Interviewer: A methionine lies on a strand of this site, with an acidic loop nearby. The target is a Rieske domain-containing protein from Pseudomonadota, and the binder is a nanobody.

Target: MARHYVCDRRDIAENGMATFDLTGGASILLLRVDDQVYACDGVCPHQEVRLEDGLFDGEVLTCHQHMWQWNVATGEPVGLAECPLNVYKVDMEGEAIYVDPDMKL

Starting nanobody: QLQLVESGGGLVQPGGSLRLSCEASGFTLSDFNDYWYRQAPGKQRELVAFIITNGQTLYADSVKGRFTISRDNAKNTVYLQMNSLRPEDTAIYYCAKRRLGGNVTDYYWGKGTPVTVSS

The predicted pose of the binder on its target:
């Protein structure tokens, strides 16, 4: 599947998160810290809850339901989480952010 | 060397309140996230509440609306105010700290303070 334009970097607040539903049904969460943007699944792999309702500290994303945590750069569990979070390659062209939901990291 | 000492645990009736304290010593900066975990007998340790460096908080659904985490940086102390306590809140409560920008698995743990909620 080809990459999708999602939004501009400036559309995401510093240390903020935003969820985008892509054509084909993928729900992608974008997270911003400084000039870096990360992309992951928008729904918690443990429960069907929105990860944008959790807390992002600039490195670690925490789901509000059962407090599972992941490193957003790698998708690896932190603390007590028992499975990884899918993270995706982000392509940037100027301010434009593209994600291909088939390009998992 | 960072040391964490919990206090304030004890025996309390259902519906009662306790305030746990976690006093930190040996650190010089407030660039840590602060956590409260608990572990009931025979269960896995679970994250209950935490507060990040900018003051935002998150709570496990099982305690939301009843527990409040707070921080007093002048005293190097993190608190957990526990209200409307239930028997299922019975556990050993641990405070923990994690430094931003470090290894995400590098938590500093206290030794725990027991809390028993029973009639």
């Amino acid at each position: 599947m080809a990459r999708h334009y999602v939004c501009d970097r400036r559309d995401i607040a510093e240390n903020g998160m935003a969820t985008f539903d892509l054509t084909g049904g993928a729900s992608i969460l974008l997270l911003r810290v400084d000039d870096q943007v990360y992309a992951c699944d928008g729904v918690c792999p443990h429960q069907e809850v929105r990860l944008e309702d959790g807390l992002f500290d600039g490195e670690v994303l925490t789901c509000h339901q059962h407090m599972w945590q992941w490193n957003v750069a790698t998708g690896e569990p932190v603390g007590l989480a028992e499975c990884p979070l899918n993270v995706y390659k982000v392509d940037m062209e100027g301010e434009a952010i593209y994600v291909d939901p088939d390009m998992k990291l | 060397q960072l040391q964490l000492v919990e206090s304030g645990g004890g025996l309390v009736q259902p519906g009662g309140s306790l305030r746990l304290s976690c006093e930190a010593s040996g650190f010089t900066l407030s660039d840590f996230n602060d956590y409260w975990y608990r572990q009931a007998p025979g269960k896995q340790r679970e994250l209950v509440a935490f507060i990040i460096t900018n003051g935002q908080t998150l709570y496990a659904d099982s305690v939301k609306g009843r527990f409040t985490i707070s921080r007093d940086n002048a005293k190097n102390t993190v608190y957990l105010q526990m209200n409307s306590l239930r028997p299922e809140d019975t556990a050993i409560y641990y405070c923990a700290k994690r430094r931003l920008g470090g290894n995400v698995t590098d938590y500093y743990w206290g030794k725990g303070t027991p809390v028993t909620v029973s009639s």

How do they meet?

Designer: All structures and outcomes here are computed, not measured. Numbering runs sequentially along each chain, with no antibody scheme. That methionine, target M67, forms a patch with L55 and T62, which binder L47, F50 and L58 cover between them. Binder R98 makes salt bridges to target D57 and E59, while binder V104 and Y107 rest against target V78. Each step builds on the baseline, the best design so far.

Interviewer: What does G101->D do in CDR3?

Designer: It is predicted to be tolerated, and the baseline stays. The hydrogen bond to target E59 comes from the backbone, so it survives the new side chain. Binder G102 adds another, without evident benefit.

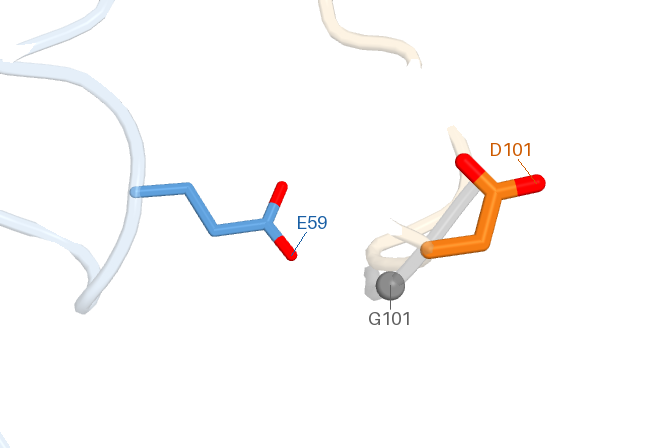
G101->D beside target E59, with the old side chain gray, the new one orange and target residues blue. The close-ups each come from a single predicted structure, whose polar contacts are dashed; the text counts only contacts that most of the models share.

Interviewer: And L29->F + Y107->D?

Designer: That pair is expected to hurt, and no reliable binding arrangement emerges. L29 in CDR1 has no consistent target contact, while Y107 hydrogen-bonds to target Q69 and lies against V78. A charge may sit poorly by that valine, but either mutation could be responsible.

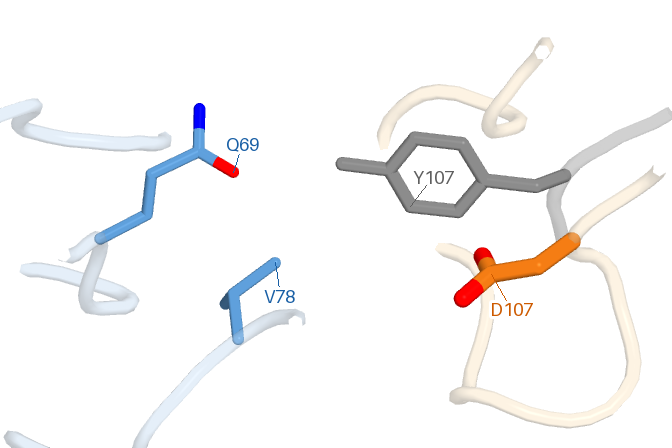
Y107->D with target Q69 and V78.

Interviewer: How about L100->K in CDR3?

Designer: It is predicted to be damaging. The leucine only grazes target D57 and E59, yet with lysine the complex becomes uncertain. A positive charge looks attractive beside two acids, so the contacts don't explain this.

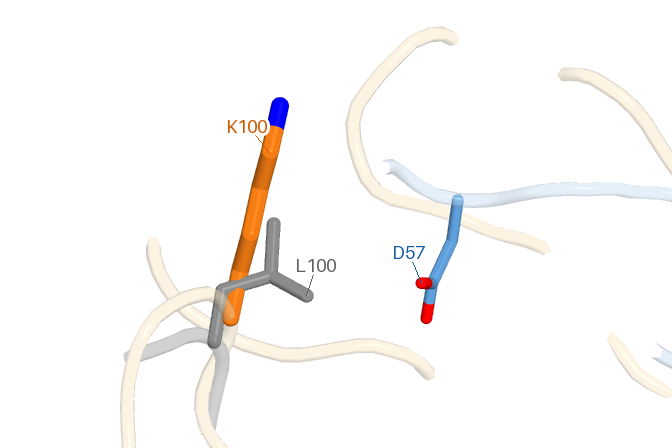
L100->K near target D57.

Interviewer: What happens with L58->V in CDR2?

Designer: This mutation is expected to reduce affinity. Leucine reaches across target L55, T62, H64 and M67, and with valine the nanobody has no clear placement. Valine is shorter and branches next to the backbone, so it probably cannot fill the same space.

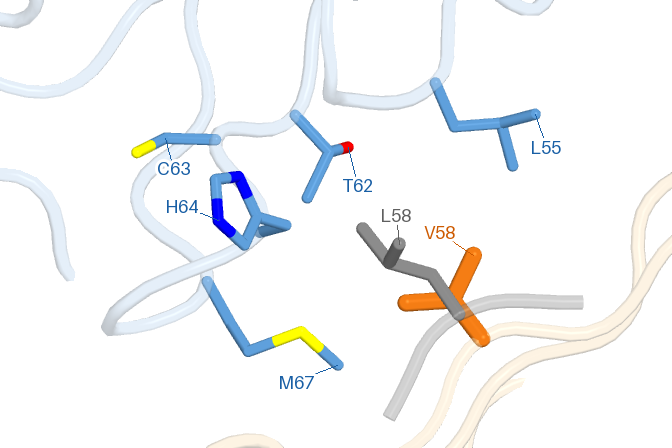
L58->V among target L55, T62, H64 and M67.

Interviewer: And R98->K + G101->K, both in CDR3?

Designer: Together they are expected to hurt. The baseline holds target D57 and E59 through R98's salt bridges, and E59 also through G101's backbone. The variant has no dependable bound structure. Extra positive charge seems insufficient for this loop, though the two effects can't be separated.

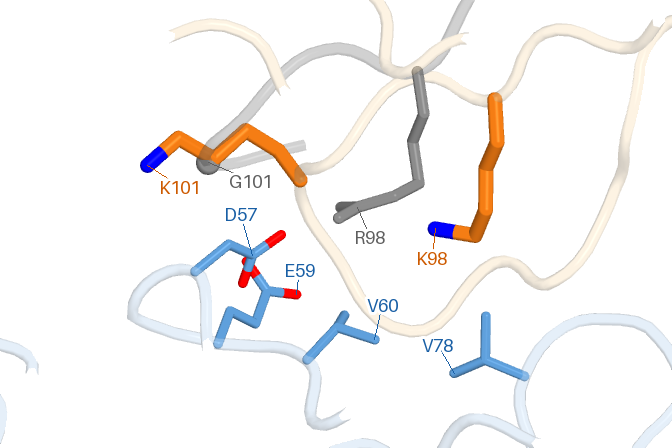
R98->K + G101->K with target D57, E59, V60 and V78.

Interviewer: Further along CDR3, what about V104->P + Y107->L?

Designer: The predicted effect is neutral, so neither is kept. Proline meets target N71 where valine meets V78, and leucine gives up the tyrosine's contacts with target Q69 and V78. That suggests the tyrosine's hydrogen bond is dispensable.

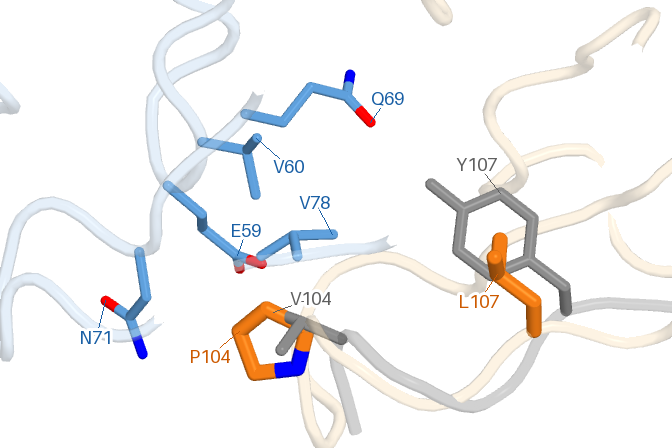
V104->P + Y107->L with target Q69, N71 and V78.

Interviewer: How does L58->K fare?

Designer: Lysine there is predicted to be damaging. The leucine's fit against target L55, T62, H64 and M67 gives way to an unresolved complex. Burying a charge on this largely nonpolar patch is a likely cost.

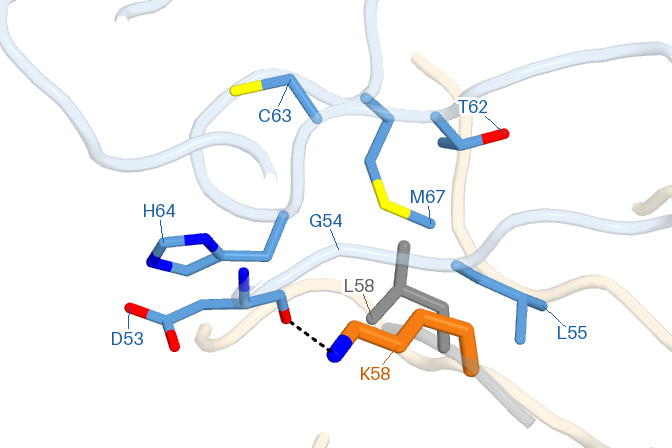
L58->K facing target L55, T62, H64 and M67.

Interviewer: And L58->M?

Designer: Methionine is predicted to be tolerated, though leucine stays in the baseline. It keeps the same target partners and adds G54, while binder V104 loses touch with target V78. A flexible, uncharged chain can apparently mold itself to the space leucine fills.

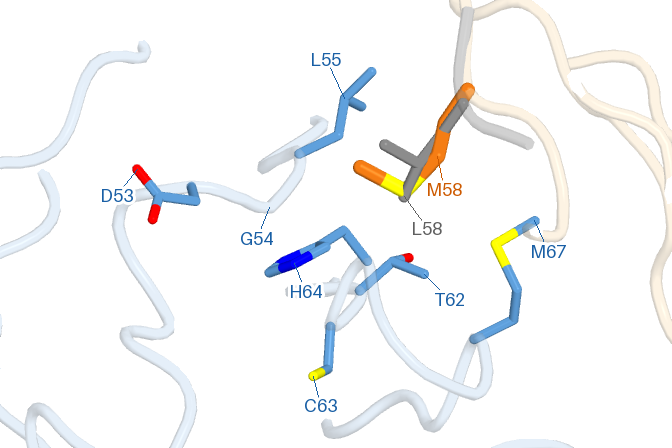
L58->M with target G54, L55, T62, H64 and M67.

Interviewer: What does L100->E give?

Designer: It is expected to reduce affinity. In place of leucine's light touch on target D57 and E59, there is no trustworthy arrangement to inspect. Repulsion is conceivable, but lysine also does poorly, so this position may simply disfavor charge or need the leucine to shape CDR3.

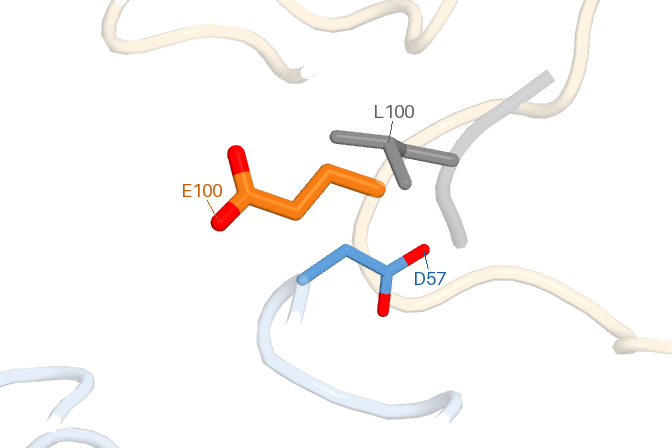
L100->E near target D57.

Interviewer: What about T105->N, also in CDR3?

Designer: This step is expected to help, and it becomes the baseline. Threonine has no lasting target contact, whereas asparagine brushes target V78 and G79. Binder Y37 meanwhile loses target L80. The amide may offer a partner to the target's loop backbone, although the contact is faint at this stage.

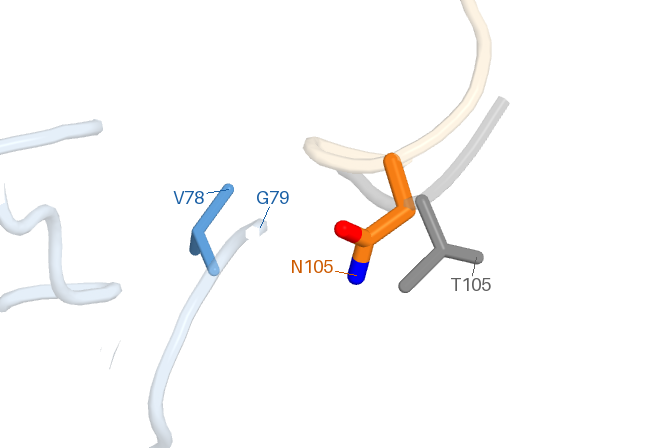
T105->N beside target V78 and G79.

Interviewer: On that baseline, what does T57->W + Y107->L do?

Designer: The combination is predicted to be advantageous, and both carry forward. Binder position 57, in CDR2, only skims target L55 with either side chain. Y107 by now just brushes target Q69 and V78, and leucine makes no stable contact. Nothing there explains the gain or assigns it to one mutation.

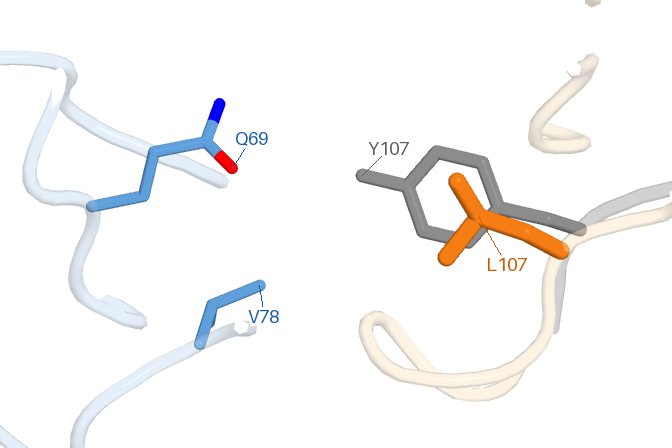
Y107->L with target Q69 and V78.

Interviewer: And L58->F + R98->M?

Designer: They are expected to hurt badly, leaving no credible placement. Methionine cannot replace arginine's salt bridges to target D57 and E59, and a rigid ring may crowd the leucine's space by target L55 and M67. With both regions altered, each one's share is unknown.

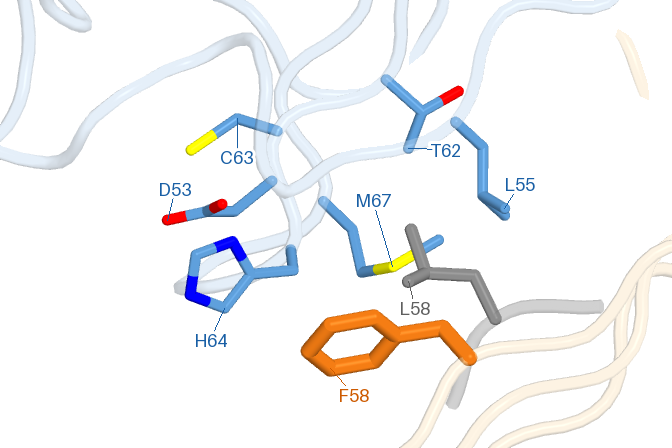
L58->F among target L55, T62, H64 and M67.

Interviewer: How does G101->M + N105->M compare?

Designer: It is expected to reduce affinity. In the baseline, N105 now lies against target V78 and hydrogen-bonds to the backbone of G79. M105 loses that bond and spreads over target E59, V60, N71 and V78, while binder V104 loses target V60 and V78. M101 keeps the backbone bond and leans on target G58 and E59. Binder Y37 and R98 gain packing too, but it all seems poor compensation.

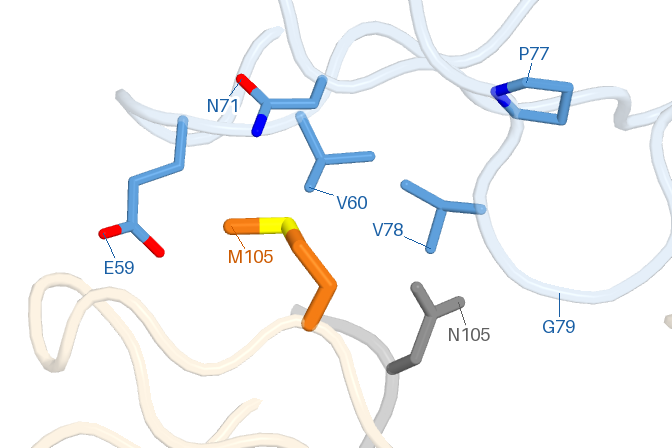
N105->M with target E59, V60, N71, V78 and G79.

Interviewer: What of D34->V in CDR1?

Designer: Valine is expected to enhance affinity, and it joins the baseline. Neither side chain keeps contact with the target. Elsewhere, binder framework residue D61 settles against target H64 and forms hydrogen bonds with it, including one between backbones. The effect looks indirect, perhaps because valine suits the local fold and shifts how the nanobody sits.

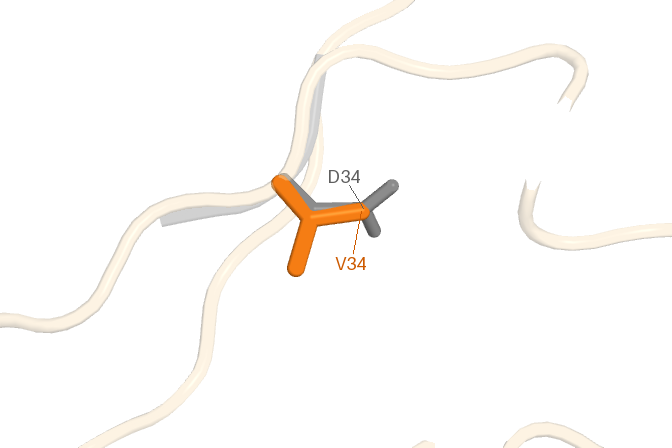
D34->V, with no target residue close enough to draw.

Interviewer: And R98->K by itself?

Designer: It is predicted to be severely damaging. Lysine still forms salt bridges with target D57 and E59, but binder G101 loses its backbone bond to E59, and binder N105 its packing against target V78. Arginine's broad, flat guanidinium group probably organizes CDR3 in a way that charge alone cannot.

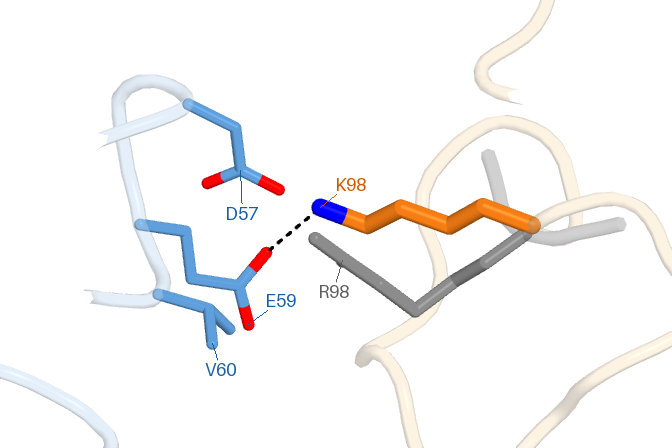
R98->K with target D57, E59 and V60.

Interviewer: What does N33->H do in CDR1?

Designer: It is predicted to be tolerated, with no gain, so asparagine stays. Histidine trades a hydrogen bond to target D57 for packing against it. Binder V104 picks up target E59 as binder G101 loses its bond there, and these exchanges may roughly cancel.

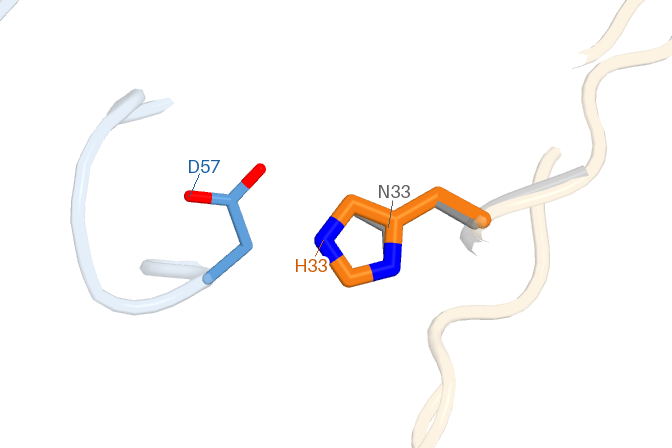
N33->H beside target D57.

Interviewer: And N33->K + L100->H?

Designer: This pair is expected to reduce affinity sharply. K33 replaces the hydrogen bond to target D57 with salt bridges to D57 and E59. L100 by now rests against target E59, whereas histidine hardly reaches the loop. Losing the leucine may be the cost, or lysine may compete with binder R98. New salt bridges don't guarantee a better design.

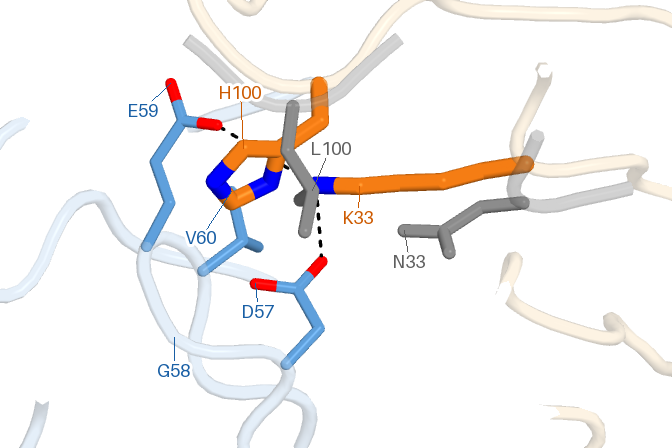
N33->K + L100->H with target D57, G58, E59 and V60.

Interviewer: What about W57->I + V104->P?

Designer: That step is expected to help, and both mutations enter the baseline. Isoleucine skims target L55 as tryptophan does, and proline covers target V60 and V78 as valine does, so the contacts don't account for it. Proline might stiffen CDR3 usefully, but its earlier pairing is neutral and its effect is never isolated.

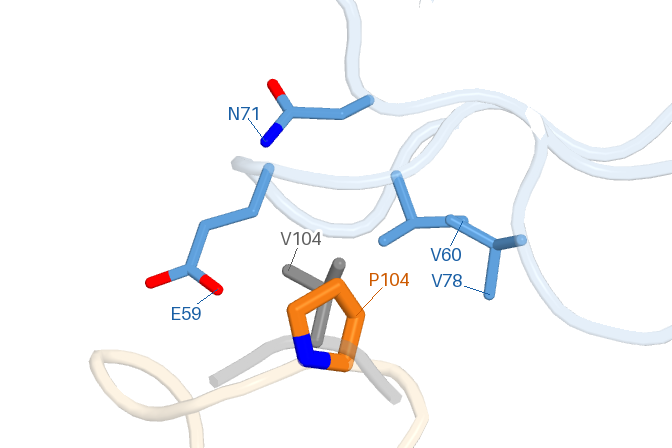
V104->P with target E59, V60, N71 and V78.

Interviewer: And L58->I + P104->N?

Designer: These are predicted to be highly damaging. The baseline has L58 on the patch around target M67 and P104 on target V60 and V78, while the variant cannot be placed with confidence. Isoleucine branches early, like valine, and asparagine is a polar partner for two valines. Either could matter.

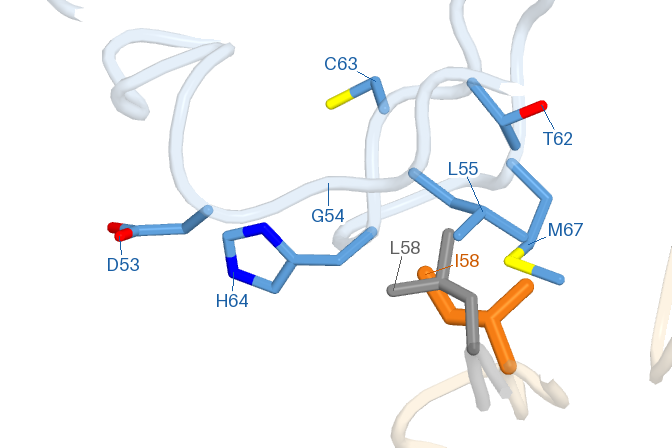
L58->I among target G54, L55, T62, H64 and M67.

Interviewer: Which design comes out best overall?

Designer: The one with D34->V + T57->I + V104->P + T105->N + Y107->L relative to the start. It is predicted to be far better than the starting nanobody, with a confidently modelled interface.

Its sequence: QLQLVESGGGLVQPGGSLRLSCEASGFTLSDFNVYWYRQAPGKQRELVAFIITNGQILYADSVKGRFTISRDNAKNTVYLQMNSLRPEDTAIYYCAKRRLGGNPNDLYWGKGTPVTVSS

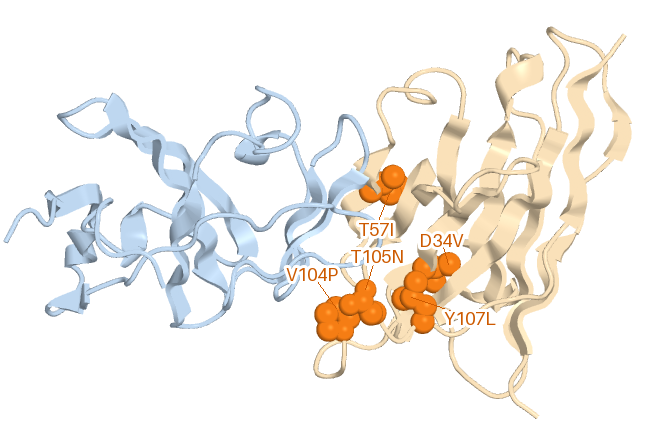
The final complex, with the target pale blue, the binder pale orange and side chains that differ from the start as orange spheres.

Interviewer: So what does this target want from a binder?

Designer: The predictions favor hydrophobic cover over target L55, T62 and M67, supplied by binder L47, F50, I52 and L58. Position 58 takes leucine or methionine. Valine and lysine fare worse, as do the pairs containing isoleucine or phenylalanine. Next to this patch, binder D61 hydrogen-bonds to target H64, a contact that appears with valine at binder position 34.

At target D57 and E59, they favor arginine specifically at binder position 98, supported by asparagine or histidine at 33, leucine at 100 and a backbone hydrogen bond from 101. Around target V60, V78 and G79, they favor a compact nonpolar residue at binder position 104 and asparagine at 105 to meet the target's backbone. Binder position 107 need not make contact.

They argue against charge at binder positions 58 and 100, against treating lysine as a substitute for R98, and against adding positive residues merely because the target's loop is acidic.